# Designing a minibinder against a beta-glucanase

The target was a beta-glucanase from Gammaproteobacteria, possibly a single domain of it.

Target sequence: MNKILTFFATALLAIGCSSTLSPQAPATQAPAVLDYGDHTSQTLTTNAWKALIAGNYEHAIKYTEKCAELYEDRARAMQASLKAKAHIDKVHDYWALNDVGTSYFIKGEALTKLGKKNEAVAAYKVVRDELFYAQAWDPKGWFWSPADAAYPKINALSGDF

Starting binder, 63 residues: MSREERKEMLKEYLKSMLRRAKEENGIDPDSENAEDFIEFLYEMFEEEGLVTYEDLREIFEEV

Folding the sequences together gives this model.
């Protein structure tokens, strides 16, 4: 945990220990390794959303890529097992499908913000075309389909038809 | 594709999503969370500048 940057700066103003030759034992100048937490698909997807909202687009992408690395095979098996979107009382049985599909949507969002149009389209197309039974829960009280949302996102990036 | 054509295409996708919200989540204009859902869609697509919050409200009332 890299809490040192925030609290250390505050302590420096108050203490005046300016004569110290080696002021910091874990002197990490920048975060070198992203924290993937417990590596669950839920944590990775949640952290991808937080990074996207914070404007940390490369971090959002890394979280989504880790989620796909660990869970995409399971997500694809779940997708293949369905003939329609899961009924509302069974949606959570398809946790890998839901989280990997959502991660590809987030990746599309982050790549769009970085100006990487072709890569964003490719990410959106995975959820639109291959993981289209994924369902995401909004805490305000509904499920939504990242695949459905990907359609207009792809059209906006592809330009005139 | 002109800006007007892009606007109409986006409206058609939004119409489809709003219709499915009614059918699958039971959210219609009279629902307690209807304004939250409209805001959700608006925020998702506002960056393009093609549709307004009122456009979404009008579409929702039509589906």

The binder rested two helices on the target. The first ran past the target's Phe161, Pro152, Asp148 and Lys85. The second covered Trp142 and Trp144, on a target strand, and reached the helix bearing Ala149 and Pro152. All structures and effects described here came from computation, not measurement. Each variant was compared with the parent sequence, meaning the best design up to that point.

## Leu10 to Ile

Leu10, in the binder's first helix, lay against the target's Pro152. Changing it to Ile gave what was likely a much poorer binder. Ile still touched Pro152, although the binder's Glu24 lost its salt bridge to the target's Lys85. The contacts did not readily explain so large a drop.

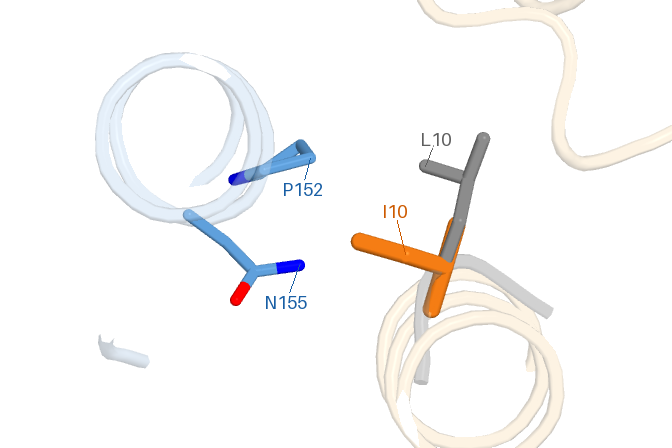
Leu10 to Ile near the target's Pro152 and Asn155, with the old side chain gray, the new one orange and target residues blue. Each close-up shows one of several predicted models, with close polar atoms joined by dashes; the text follows the consensus of the predictions, so the two can differ.

## Asn25 to Gln

The binder's Asn25 touched the target's Trp142 and hydrogen-bonded to the backbone of Phe143. With Gln here, the binder was predicted to bind more avidly. Gln kept the bond and packed against Phe143, while the binder's Asn33 picked up the target's Gly141 and Trp142. The extra methylene probably let the amide reach its partner from a better position. This variant became the parent sequence.

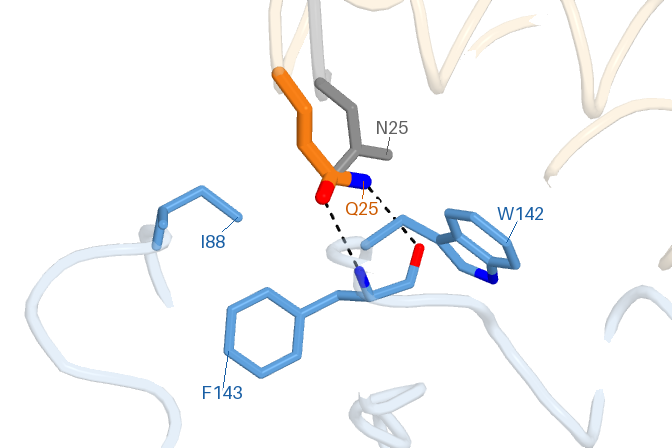
Asn25 to Gln beside the target's Ile88, Trp142 and Phe143.

## Met1 to Leu

The binder's terminal Met1 only grazed the target's Phe161. The computed effect of Leu on binding was neutral. Leu settled against Phe161, but a contact from a presumably mobile chain end may be worth little. Met1 stayed.

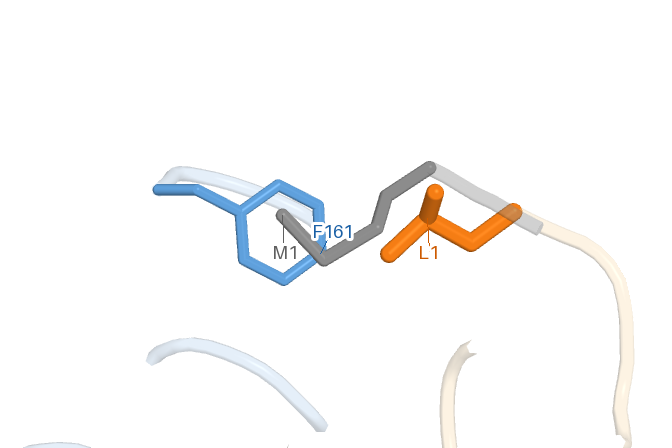
Met1 to Leu near the target's Phe161.

## Phe45 to Ile and Glu47 to Asn

In the binder's second helix, Phe45 contacted the target's Ala149, Pro152 and Lys153, and Glu47 formed a salt bridge with Lys113. Mutating them to Ile and Asn probably cost a great deal of affinity. The binder shifted, Ile reached only Pro152, and Asn found no lasting partner. Lost packing, lost charge or both could have been responsible.

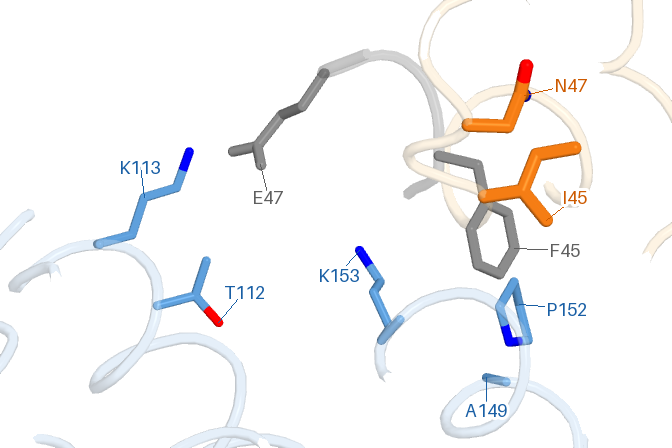
Phe45 to Ile and Glu47 to Asn, with the target's Thr112, Lys113, Ala149, Pro152 and Lys153.

## Phe40 to His

Phe40, also in the binder's second helix, leaned on the target's Trp142 and Trp144. The His variant was predicted to be far inferior to the parent sequence. His touched both tryptophans, suggesting that this patch needed a hydrophobic ring and that a smaller, polar one could not substitute.

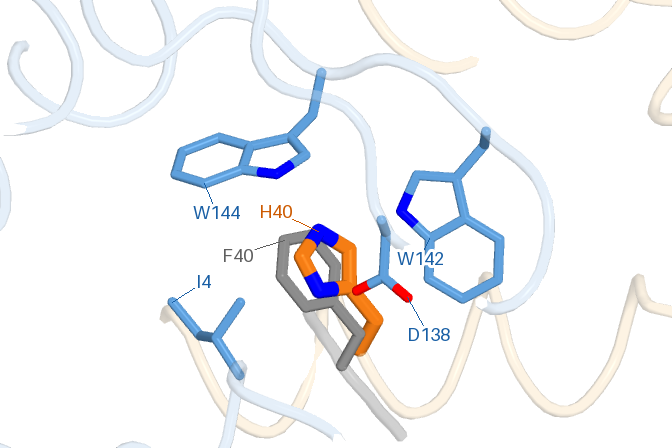
Phe40 to His among the target's Ile4, Asp138, Trp142 and Trp144.

## Met17 to Lys

Met17, in the binder's first helix, packed against the target's Asp148. With Lys, the modelled binder bound much less avidly. Lys formed a salt bridge with Asp148, but the binder moved, and its Leu10 and Tyr13 left the target's Pro152. The ion pair may not have repaid the cost of taking a charge out of water.

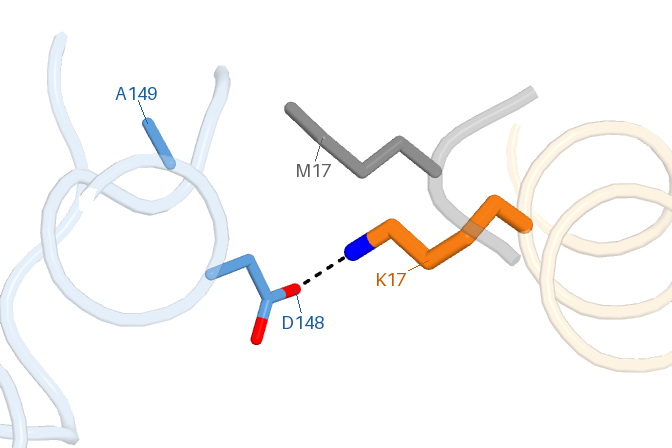
Met17 to Lys beside the target's Asp148 and Ala149.

## Glu48 to Met

The binder's Glu48 brushed the target's Ala156. The predicted effect of Met was negligible. In a shifted pose, Met reached the target's Tyr151, Pro152, Asn155 and Phe161, while the binder's Leu10 and Tyr13 lost Pro152. These gains and losses perhaps cancelled, and Glu48 remained.

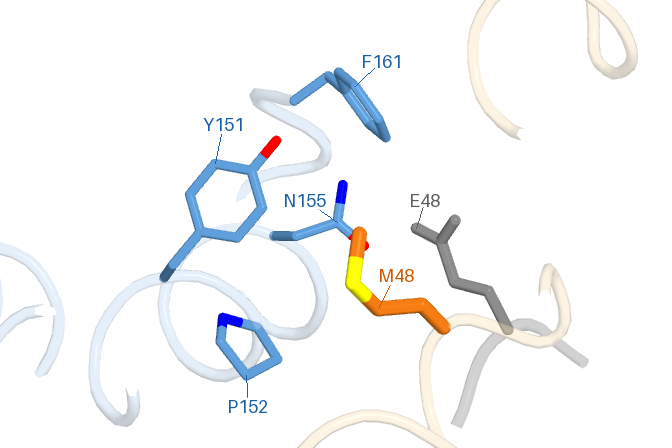
Glu48 to Met with the target's Tyr151, Pro152, Asn155 and Phe161, the old binder overlaid on the new pose.

## Phe45 to Leu

The binder's Phe45, spanning the target's Ala149, Pro152 and Lys153, was now mutated alone. Leu probably brought a large loss in affinity. Like Ile, it held only Pro152, and the binder moved, breaking Glu47's salt bridge. An aliphatic side chain apparently could not cover the surface that the broad ring had.

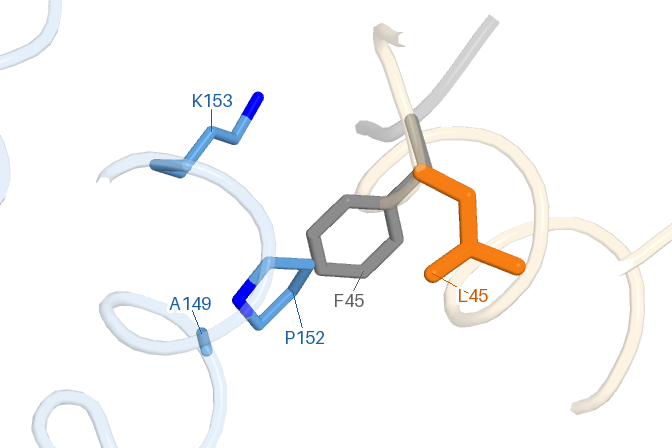
Phe45 to Leu against the target's Ala149, Pro152 and Lys153.

## Gln25 to Leu

The binder's Gln25 packed against the target's Phe143 and bonded to its backbone. Leu likely made a much weaker binder. It touched Trp142 instead, and the binder's Asn33 lost its contacts as the pose changed. Both Asn and Gln had supplied the backbone hydrogen bond, so an amide seemed important here.

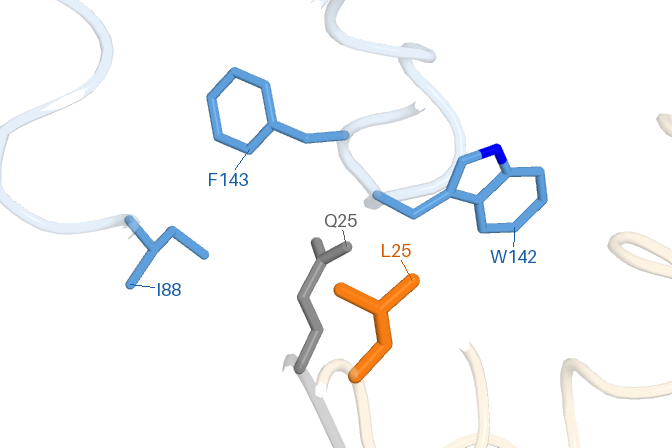
Gln25 to Leu near the target's Ile88, Trp142 and Phe143.

## Met17 to Tyr

The binder's Met17 still rested on the target's Asp148. With Tyr in its place, binding was expected to be far less avid. Tyr kept that contact, but the binder shifted, separating its Tyr13 from the target's Pro152 and its Glu47 from Lys113. The rigid ring was plausibly too bulky.

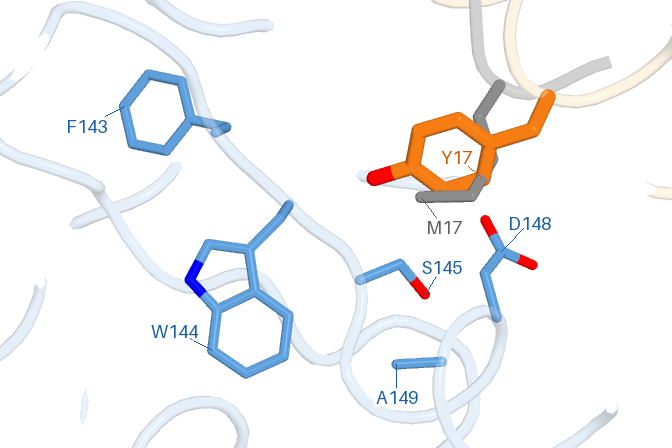
Met17 to Tyr with the target's Phe143, Trp144, Ser145, Asp148 and Ala149.

## Ile27 to Val

Ile27, in the loop after the binder's first helix, packed against the target's Trp142. The computed effect of Val was strongly detrimental. Val only skimmed Gly141 and Trp142, and the binder moved. Removing a methyl group may have left too little hydrophobic reach.

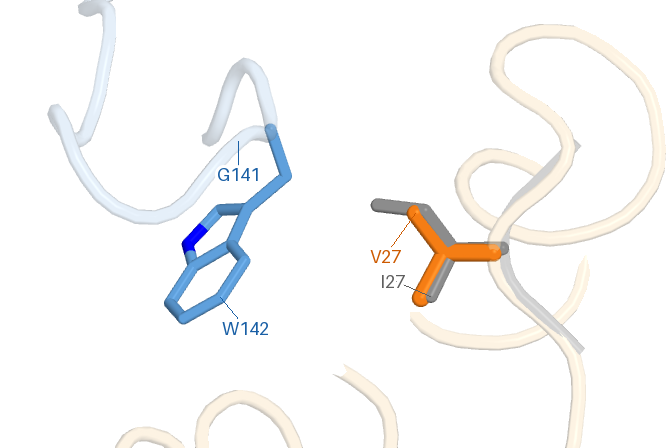
Ile27 to Val by the target's Gly141 and Trp142, the old binder overlaid on the new pose.

## Ile27 to Gln

The same binder residue, still against the target's Trp142, was next changed to Gln. A steep fall in affinity was predicted. Gln reached Trp142, but the pose changed and the binder's Asn33 lost its hold on Gly141 and Trp142. Taken with Val, this suggested that both size and nonpolar character mattered.

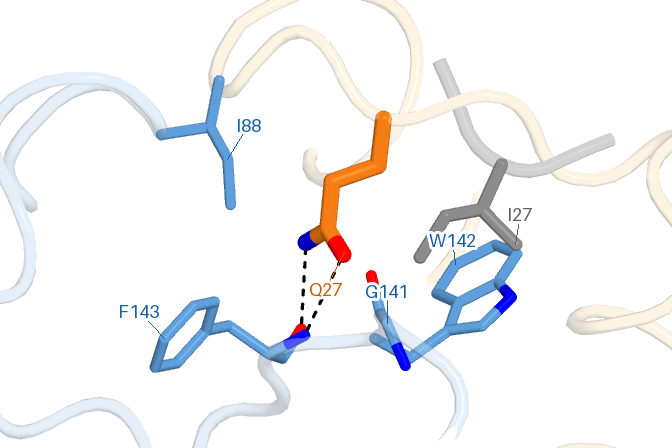
Ile27 to Gln near the target's Ile88, Gly141, Trp142 and Phe143, with the old binder superimposed.

## Glu47 to Lys

The binder's Glu47 paired with the target's Lys113. Lys here likely gave a poorer binder than the parent sequence. It made no stable contact, and the reversal presumably replaced attraction to Lys113 with repulsion.

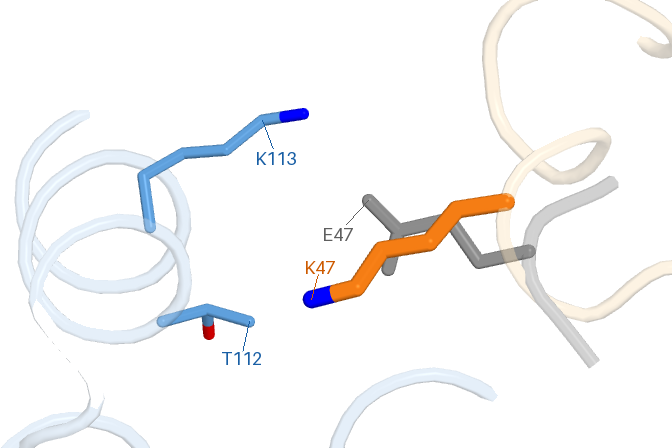
Glu47 to Lys near the target's Thr112 and Lys113.

## Met17 to Ile

The binder's Met17, against the target's Asp148, was changed to Ile. The modelled binder bound more avidly. Ile kept the contact, the binder's Tyr13 bonded to the backbone of Asp148, and Glu24 regained the target's Lys85, although Leu10 and Tyr13 left Pro152. Given the Lys and Tyr results, a compact nonpolar side chain probably fitted best. Ile17 joined Gln25 in the parent sequence.

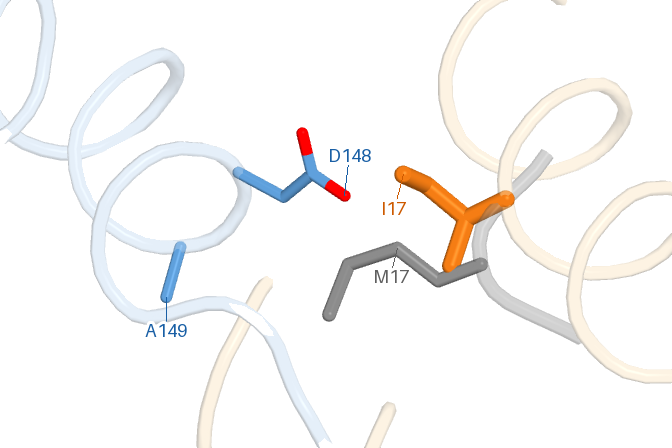
Met17 to Ile beside the target's Asp148 and Ala149.

## Arg20 to Asn

Arg20, in the binder's first helix, formed a salt bridge with the target's Asp148 but lay near the like-charged Lys85. The predicted effect of Asn was highly unfavorable. Asn scarcely reached Lys85, and the salt bridges from binder positions 20 and 24 both vanished. Relieving the repulsion apparently did not compensate.

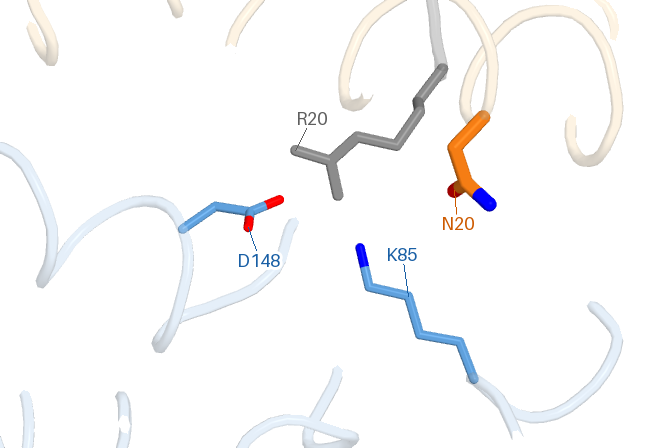
Arg20 to Asn with the target's Lys85 and Asp148.

## Glu24 to Asn and Glu48 to Phe

The binder's Glu24 paired with the target's Lys85, and Glu48 touched Ala156. Changing them to Asn and Phe probably brought a gain in affinity. Asn24 packed against the target's His87 and made a backbone-to-backbone hydrogen bond with Ile88. Phe48 covered Tyr151, Pro152, Asn155 and Phe161, a largely nonpolar patch suited to a ring. Met had reached the same residues without benefit, and neither new mutation was tested alone, so the credit could not be divided. Both were kept.

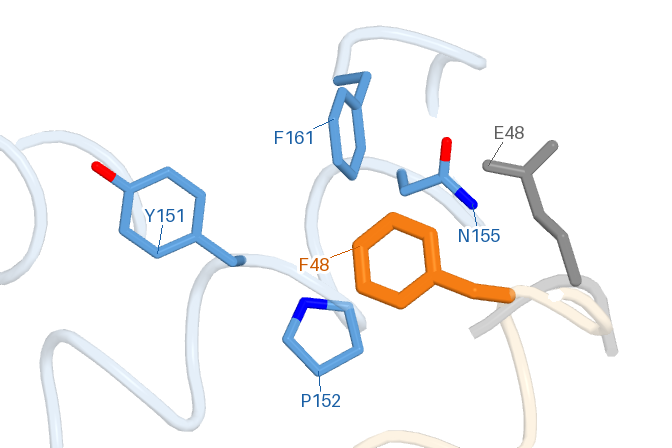
Glu48 to Phe against the target's Tyr151, Pro152, Asn155 and Phe161, the old binder overlaid on the new pose.

## The final design

The best design carried Ile17, Asn24, Gln25 and Phe48. It was predicted to bind far better than the starting binder, with a confidently modelled interface.

Final sequence: MSREERKEMLKEYLKSILRRAKENQGIDPDSENAEDFIEFLYEMFEEFGLVTYEDLREIFEEV

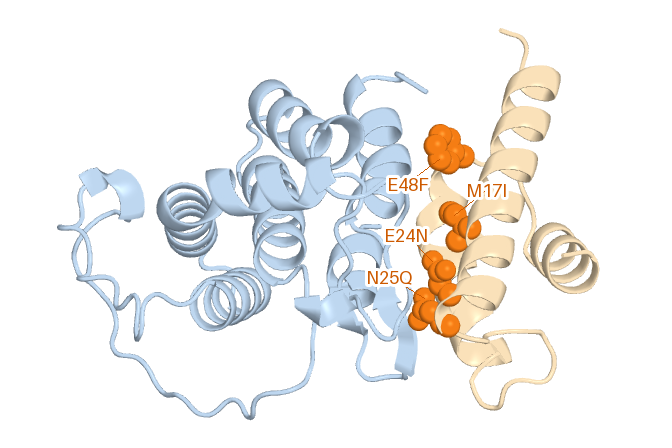
The final complex, with the target pale blue, the binder pale orange and the mutated side chains as orange spheres.

## What this target wanted

The predictions favored hydrophobic rings at binder position 40, over the target's Trp142 and Trp144, and at position 45, over Pro152. They favored compact, nonpolar Ile17 against the target's Asp148, and an amide at position 25, preferably Gln, for the backbone of Phe143. Asn24 and Phe48 were supported as a pair, extending the interface toward the target's His87 and Ile88 on one side and Tyr151 and Phe161 on the other.

The binder's Leu10, Arg20, Ile27 and Glu47 were best left alone, even though their original packing contacts and salt bridges did not persist in the final model. The predictions argued against Lys or Tyr at 17, Leu at 25, a shorter or polar residue at 27, His at 40, an aliphatic residue at 45 and a positive charge at 47.